Changing a nanobody against a DUF4274 protein

The target is a DUF4274 domain-containing protein from Gammaproteobacteria, and the sequence used may be just one domain of it.

Target sequence: MTLFIHVPRDATPETLWHMCLDYNWDDGFAFPQAIADHPNCDLAVALELFWLSNAISIYLGEVSNGAYNADWRCFCSSITQRILSGHYVQGATSFQVPLTKVQIYKYRKLGVPSLLLGGSWSV

The binder is a nanobody of 113 residues, with three variable loops (CDR1, CDR2 and CDR3) on a supporting framework. Numbering is sequential along each chain, with no antibody scheme applied.

Starting nanobody: EVQLVESGGGVVQPGGSLRLSCVASRILRNLRFMAWYRQTPGNQRDWLATIGSNNFKLYADSVKGRFTVSRDNAKNTVYLQMNSLRPEDTALYYCRDSTNGYWGQGTLVTVSS

Co-folded model of the target and the binder:
């Protein structure tokens, strides 16, 4: 059914965000990639894609490589690199990472950049 | 704080099946993806499968086709259906909330004749 889902060129960041939340990821990565490539995809939407795709597990090396997860790993690596390189700009909507202070501290100790954790300690 | 409780472990003959369950102690808005791991004594935990809130599923090559992960968001429960079990599947099986970094306590699966 992903062939019948269209991302409007004038979709707002909020519309893109809702589309991410409603998407069934068993349908593959073409649609999430279209969101990630959309001109109105802002940092909050990109961070939502990062967390919804389980990219944190790739970043931490907690998932073994395999033939059946190559597309997933490619998407996760791409969105992570774009976020960290400043490809996406801060929009009106801010991302709220679903982590406690203790969990944020643990991820930082593991080397997770603050930008991925919902912080903007270095703008 | 989230507590994760695995159940469904036990003793089964080779070729048999088991269904593991993992229940989170409360409904969390940010419970976005869950994973299953297993561990044998003296070894690191091995990743088996991941499932996201949007029915996103991934498997390690070693279990693809034999194990199936599923999720009931209304019950805040994740399942691992294990088929065609072999003695090398004997392990302590863990559920993980991969988004928040929480682990369950584990449920023991023993496959022996």
């Amino acid at each position: 059914m992903t062939l019948f889902i269209h991302v409007p060129r004038d979709a707002t960041p909020e519309t893109l965000w809702h589309m991410c939340l409603d998407y069934n990821w068993d349908d593959g990565f073409a649609f999430p990639q279209a969101i990630a490539d959309h001109p109105n995809c802002d940092l909050a939407v990109a961070l939502e894609l990062f967390w919804l795709s389980n990219a944190i597990s790739i970043y931490l090396g907690e998932v073994s490589n395999g033939a059946y997860n190559a597309d997933w790993r490619c998407f996760c690596s791409s969105i992570t690199q774009r976020i960290l390189s400043g490809h996406y700009v801060q929009g009106a909507t801010s991302f709220q990472v679903p982590l406690t202070k203790v969990q944020i501290y643990k991820y930082r100790k593991l080397g997770v950049p603050s930008l991925l954790l919902g912080g903007s300690w270095s703008v | 704080e989230v507590q994760l409780v695995e159940s469904g472990g036990g003793v089964v003959q080779p070729g048999g099946s088991l269904r593991l369950s993992c229940v989170a102690s409360r409904i969390l808005r940010n419970l976005r993806f869950m994973a299953w791991y297993r561990q044998t004594p003296g070894n690191q935990r091995d990743w088996l499968a991941t499932i996201g809130s949007n029915n996103f599923k991934l498997y390690a090559d070693s279990v693809k086709g034999r194990f199936t992960v599923s999720r009931d968001n209304a019950k805040n429960t994740v399942y691992l259906q294990m088929n065609s079990l072999r003695p090398e599947d004997t392990a302590l099986y863990y559920c993980r909330d991969s988004t928040n970094g929480y682990w369950g306590q584990g449920t023991l699966v023993t496959v022996s004749s």

The site on the target combines helices and loops. The helices supply Leu21, Trp51 to Ser53, Ala67 to Asn69, Trp72, Gln103 and Tyr107, among others, while the loops include Tyr23 to Asp26, Asn54, Glu62 to Ser64, Pro98 and Leu99.

Every structure and outcome here is a computed prediction, and none comes from an assay. Each candidate makes one change to the baseline, meaning the best design so far. The first baseline is the starting nanobody, which the modelling cannot place reliably on the target.

Candidate 1. Asn55→Ile replaces a polar amide in the binder's CDR2 with a branched hydrocarbon. With the baseline unplaced, the old residue has no known partners. The prediction flags this candidate as probably looser than the baseline. Its position is also uncertain, so no contact explains the drop.

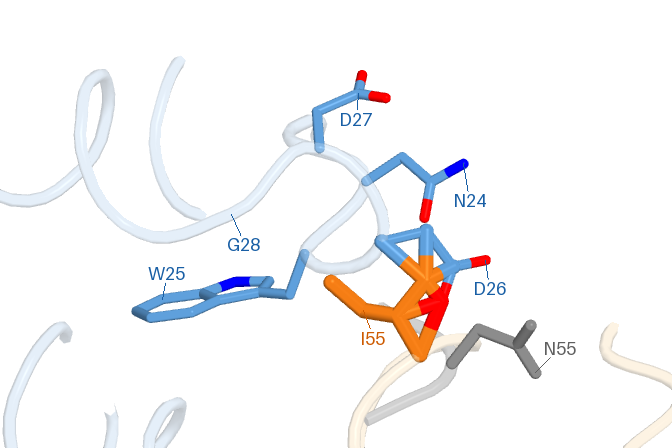
Asn55→Ile near target Asn24 to Gly28, with the old binder overlaid on the new pose, the old side chain gray, the new one orange and target residues blue. Here and below, any dashes link polar atoms that lie close in one sampled model; some don't hold up in repeat predictions, and the text doesn't count them.

Candidate 2. Arg29→Met removes a positive charge from the binder's CDR1, at a position with no established contacts. With methionine in place, predicted binding is weaker than the baseline's. The nanobody still finds no definite seat, and the reason for the loss is unclear.

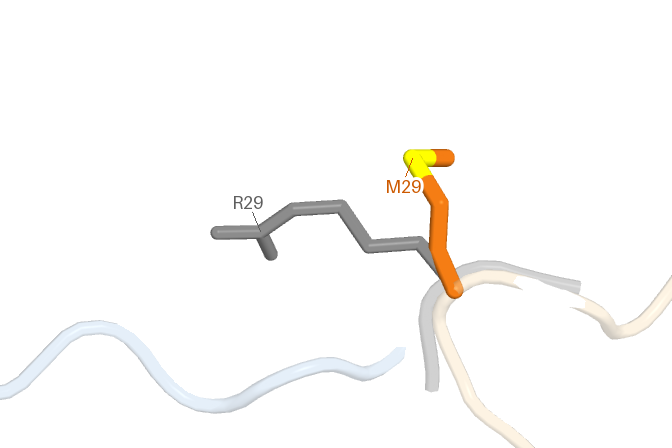
Arg29→Met in an overlay, with no target residue near enough to draw.

Candidate 3. Ser98→Leu exchanges a small hydroxyl side chain in the binder's CDR3, its partners unknown, for a larger hydrophobic one. The calculation places it below the baseline. Leucine generally pays off when it has a surface to bury against, and no dependable model shows one here.

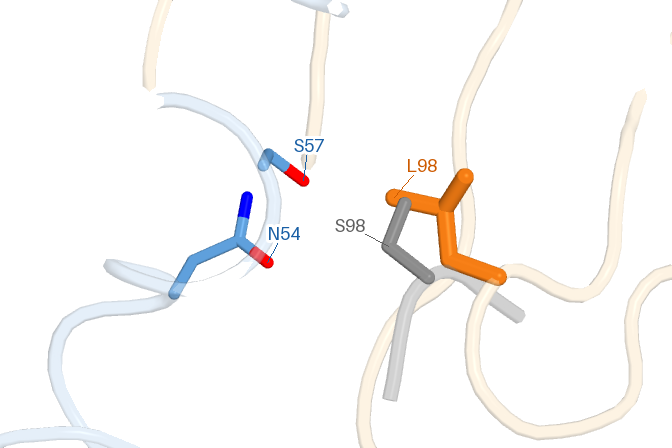
Ser98→Leu with target Asn54 and Ser57.

Candidate 4. Arg29→Leu returns to the binder's unplaced CDR1 arginine with a branched side chain. In the prediction, this looks like a step backward, and the docking remains unresolved. Neither hydrophobic replacement helps, though that does not show what the arginine contributes.

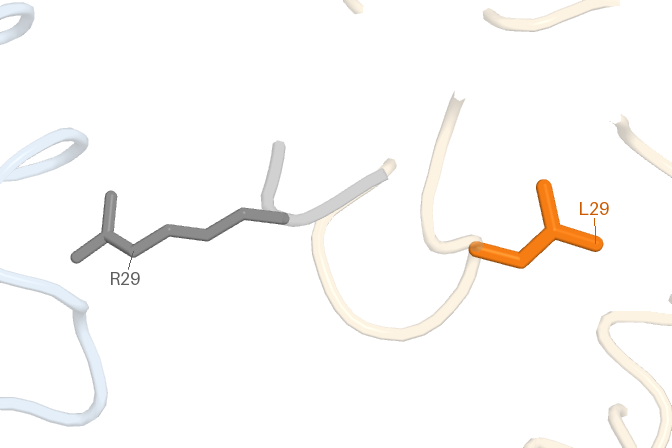
Arg29→Leu in an overlay, with no target residue within drawing range.

Candidate 5. Arg32→Lys keeps a positive charge in the binder's CDR1 but trades the flat guanidinium group, which has no assignable contacts, for an amine. The candidate is predicted to be probably looser than the baseline. Charge alone may not substitute for arginine, but the geometry is too uncertain to say why.

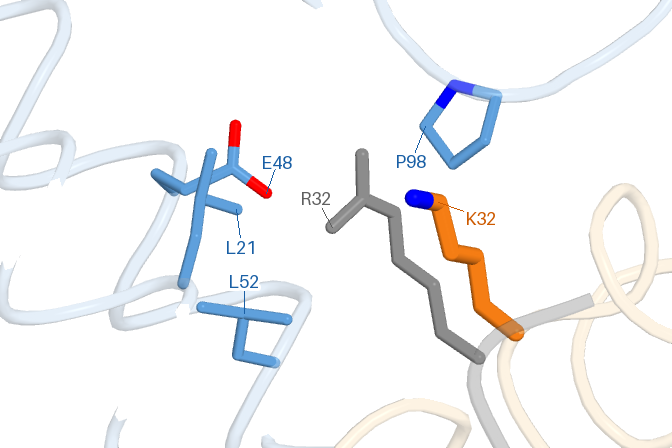
Arg32→Lys with target Leu21, Glu48, Leu52 and Pro98.

Candidate 6. Asn100→Phe puts an aromatic ring in the binder's CDR3, where the amide's partners are undetermined. With the ring present, modelled binding is weaker than the baseline's. The side chain gives up its hydrogen-bonding groups, and no trustworthy packing appears in return.

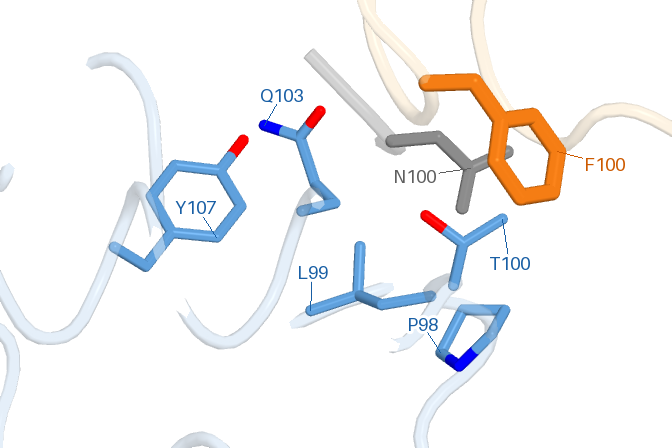
Asn100→Phe with target Pro98, Leu99, Thr100, Gln103 and Tyr107.

Candidate 7. Phe56→Tyr adds a hydroxyl to a ring in the binder's CDR2 whose surroundings are not established. The computed ranking puts it below the baseline. A hydroxyl is costly to bury without a partner, but with the complex unresolved, that explanation is only a guess.

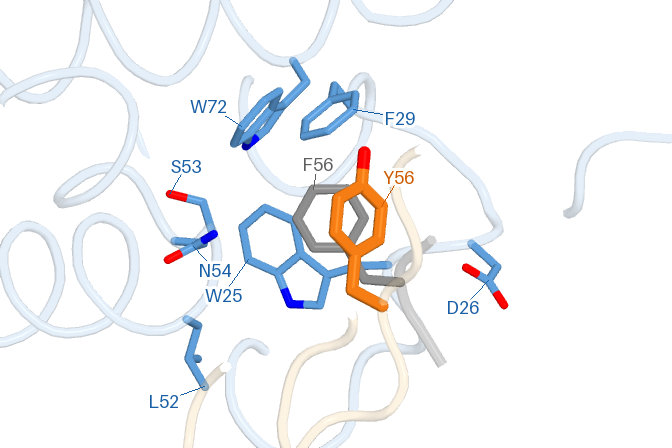
Phe56→Tyr with target residues including Trp25, Phe29, Leu52 and Trp72.

Candidate 8. Tyr102→Arg swaps an aromatic residue at the end of the binder's CDR3, with no known target contacts, for a charged one. The predicted result is a setback relative to the baseline. No convincing arrangement emerges to account for it.

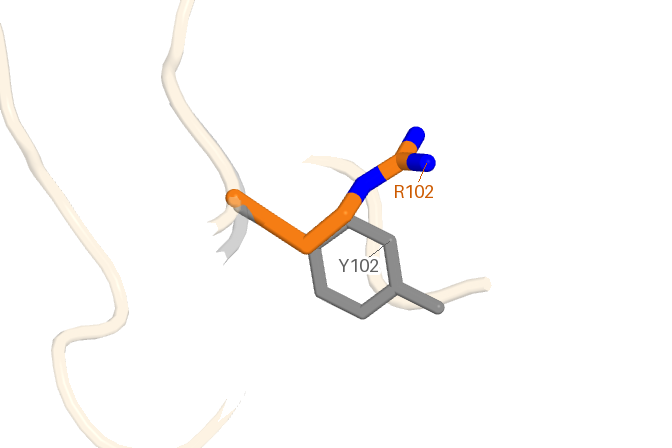
Tyr102→Arg in an overlay, with no target residue close enough to show.

Candidate 9. Phe56→Arg replaces the binder's CDR2 ring, still without defined partners, with a flexible cation. The prediction marks it as probably looser than the baseline, again with no settled placement. Both replacements add polarity, which suggests that this position prefers a nonpolar ring.

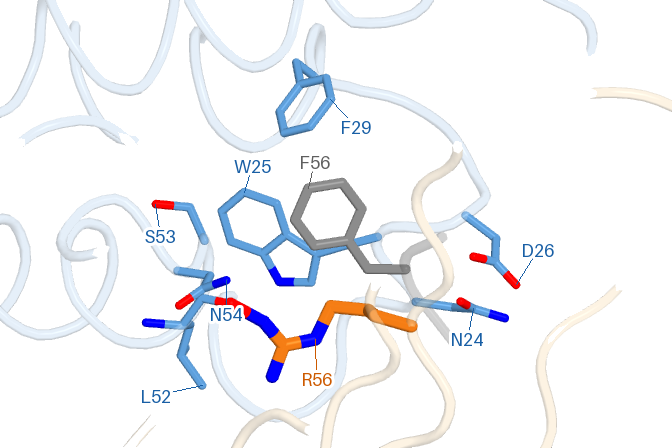
Phe56→Arg with target residues including Trp25, Asp26, Phe29 and Leu52.

Candidate 10. Asn55→Asp keeps the shape of the binder's unplaced asparagine while making it negative. With aspartate in place, binding is expected to be weaker than the baseline's. Aspartate cannot donate side-chain hydrogen bonds as asparagine does, although the model is too unsure to confirm that this matters.

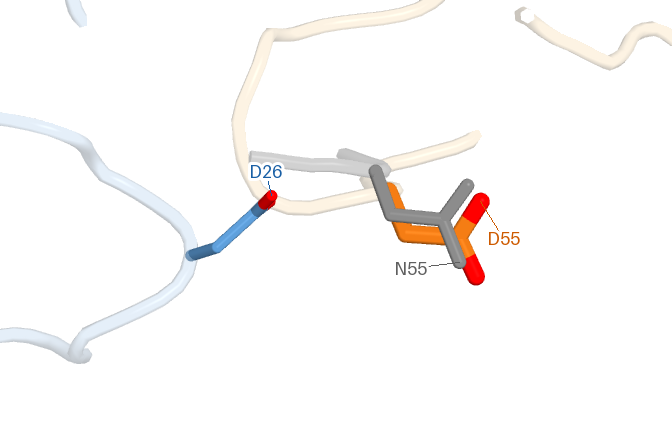
Asn55→Asp in an overlay, with target Asp26.

Candidate 11. Asn100→Val tries a small hydrophobic residue in place of the binder's CDR3 amide, whose contacts remain unknown. The calculation ranks it below the baseline and leaves its orientation in doubt. Large and small nonpolar replacements both lose, so the amide itself may be useful.

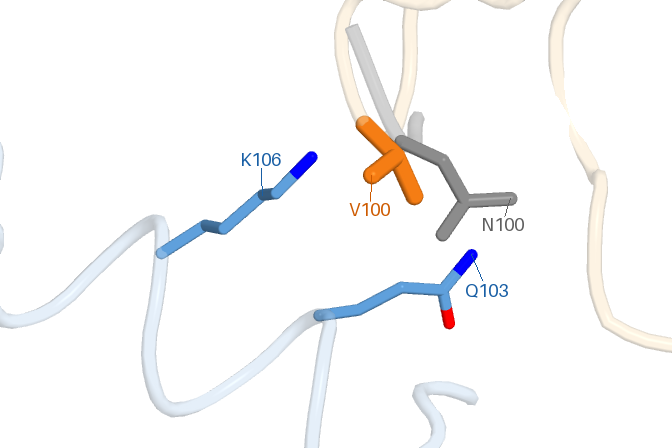
Asn100→Val in an overlay, with target Gln103 and Lys106.

Candidate 12. Phe33→Tyr adds a hydroxyl to a ring in the binder's CDR1 that has no identified partner. As modelled, it looks like a step back from the baseline. The nanobody is still not reliably located, so the contacts offer no explanation.

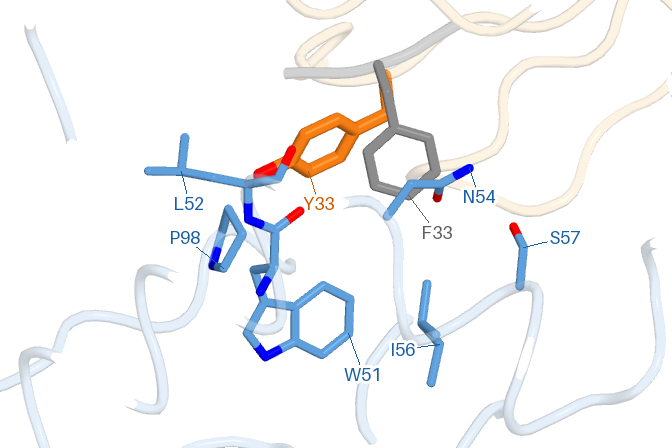
Phe33→Tyr with target residues including Trp51, Leu52, Asn54 and Pro98.

Candidate 13. Asn54→Arg replaces a short amide in the binder's CDR2, also without known contacts, with a long, positive side chain. The prediction flags it as probably far tighter than the baseline, and the nanobody now takes a credible position on the target.

Binder Arg54 packs against target Leu21 and hydrogen-bonds to that residue's backbone, while its own backbone pairs with that of target Trp25. Arginine offers a hydrocarbon stem for packing and a tip rich in hydrogen-bond donors, so it probably anchors the loop at a distance asparagine cannot span. No salt bridge to it appears. This candidate becomes the baseline.

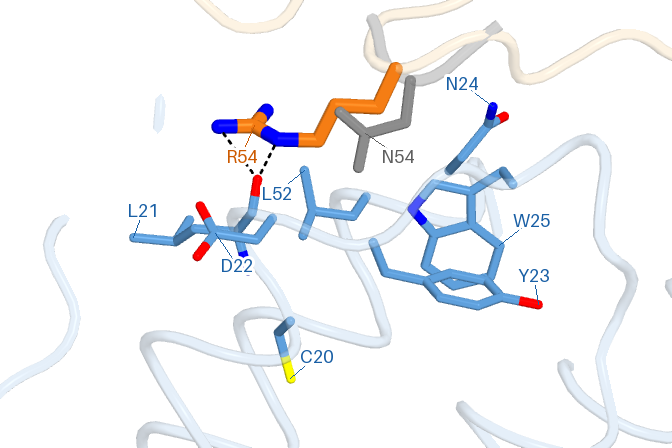
Asn54→Arg with target Cys20 to Trp25 and Leu52.

Candidate 14. Asn55→Lys alters the binder residue next to Arg54. In the new baseline, this asparagine hydrogen-bonds to target Asn24 and rests against target Asn24 and Asp26. With lysine in place, predicted binding is far weaker, and the defined docking disappears. A positive charge near an aspartate might seem attractive, but the longer chain probably cannot reproduce the amide's close fit.

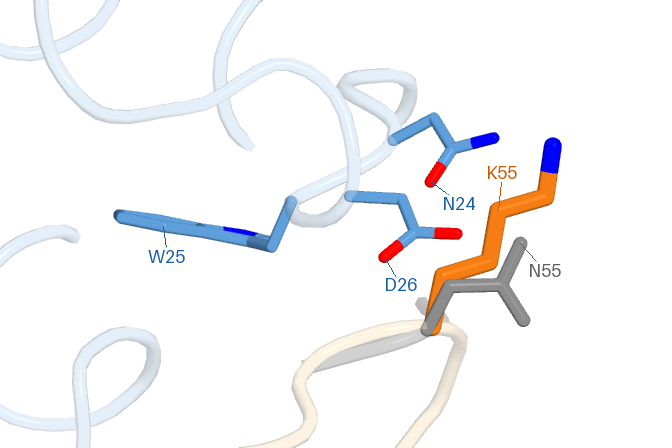
Asn55→Lys laid onto the earlier design's pose, with target Asn24, Trp25 and Asp26.

Candidate 15. Asn55→Arg replaces the same binder asparagine, with its hydrogen bond to target Asn24 and its contact with target Asp26. The computed ranking puts it far below the baseline, and the placement again becomes unreliable. Isoleucine and aspartate lost on the starting nanobody, and both long cations lose here. The likeliest reading is that this position needs a compact, neutral, polar side chain.

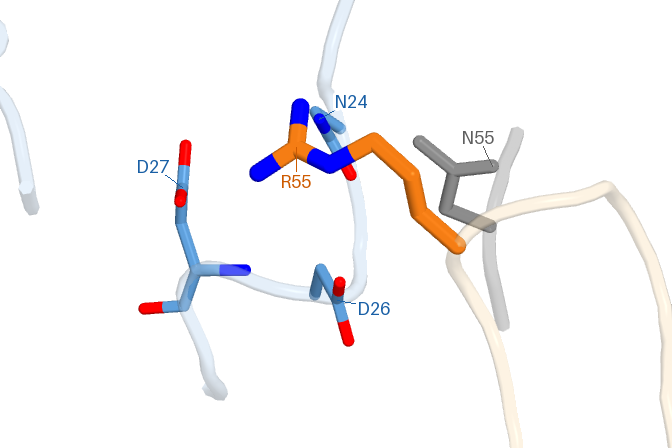
Asn55→Arg laid onto the earlier design's pose, with target Asn24, Asp26 and Asp27.

Candidate 16. Phe33→Tyr is tried again, now on the baseline carrying Arg54, where the binder's phenylalanine lies against target Asn54. In the prediction, it looks like an improvement.

The tyrosine keeps that packing and adds hydrogen bonds to the backbones of target Trp51 and Asn54. Elsewhere, binder Arg54 gains contact with target Trp25, and binder Asn55 forms a backbone-to-backbone hydrogen bond with target Asp26. The same change lost in candidate 12, so the hydroxyl probably helps only once Arg54 holds the nanobody where its partners are within reach. Tyr33 joins Arg54 in the baseline.

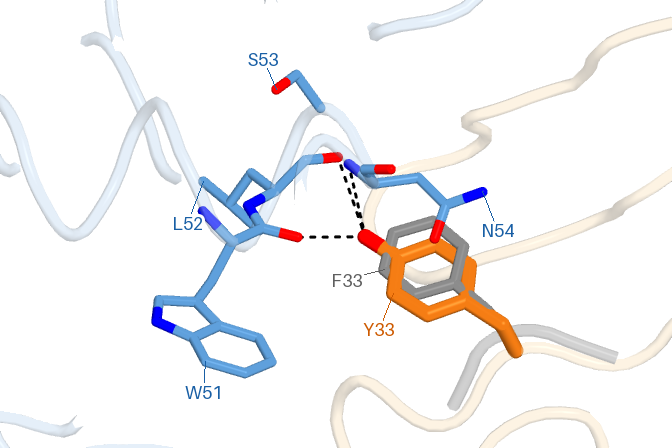
Phe33→Tyr with target Trp51, Leu52, Ser53 and Asn54.

Candidate 17. Thr99→Leu enlarges a residue in the binder's CDR3 that sits against target Gln103. The prediction marks it as probably tighter than the baseline.

The new leucine packs against the target's own Leu99 and Tyr107, and its backbone hydrogen-bonds to target Gln103. Binder Asp61 loses its packing with target Ala67, but the balance is favorable, probably because leucine covers a hydrophobic patch that threonine is too short to reach. The change is kept.

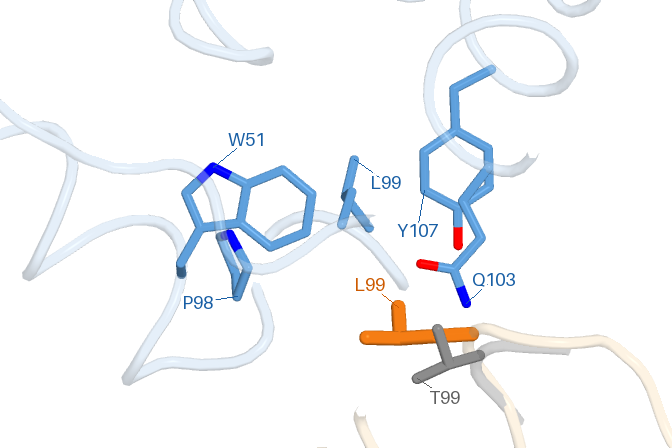
Thr99→Leu with target Trp51, Pro98, Leu99, Gln103 and Tyr107.

The best design overall carries Asn54→Arg, Phe33→Tyr and Thr99→Leu. It is predicted to bind far better than the starting nanobody, with moderate confidence in the modelled interface.

Final nanobody: EVQLVESGGGVVQPGGSLRLSCVASRILRNLRYMAWYRQTPGNQRDWLATIGSRNFKLYADSVKGRFTVSRDNAKNTVYLQMNSLRPEDTALYYCRDSLNGYWGQGTLVTVSS

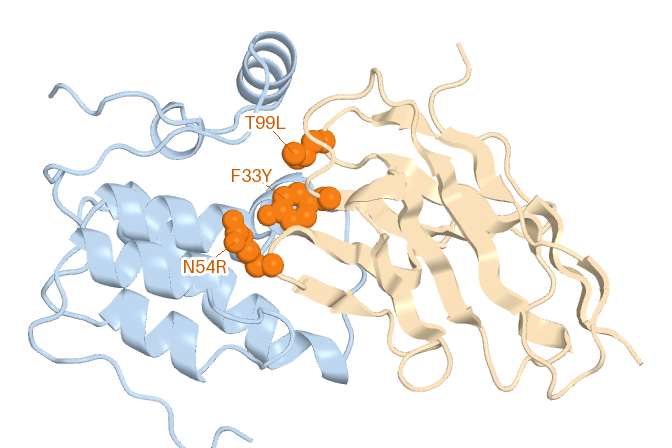
The whole final complex, with the target pale blue, the binder pale orange and the side chains that differ from the start as orange spheres.

What the predictions favor against this target is first an anchor in CDR2. Binder position 54 suits arginine, which reaches the backbone of target Leu21 and packs against target Leu21 and Trp25. Position 55 suits asparagine, bonded to target Asn24, and position 56 a nonpolar phenylalanine against target Trp25, Ser53, Asn54 and Trp72. With that anchor present, the predictions favor tyrosine at binder position 33, bonded to the backbone of target Trp51, and leucine at binder position 99, against target Leu99 and Tyr107.

Unchanged residues complete the modelled interface. Binder Asn100 hydrogen-bonds to target Gln103, and binder Asn30 and Arg32 meet target Pro98. Binder Arg96 forms a salt bridge with target Glu62, while binder Trp47, Leu58, Asp61 and Lys64 cover much of the target's stretch from Val63 to Asn69. Of these, only positions 32 and 100 were varied.

The predictions argue most strongly against long positive side chains at binder position 55. They also disfavor added polarity at 56 and nonpolar replacements at 100, though those changes, like the ones at 29, 32, 98 and 102, were tested only on a nanobody with no reliable placement. As Tyr33 shows, such verdicts can reverse once the binder is anchored.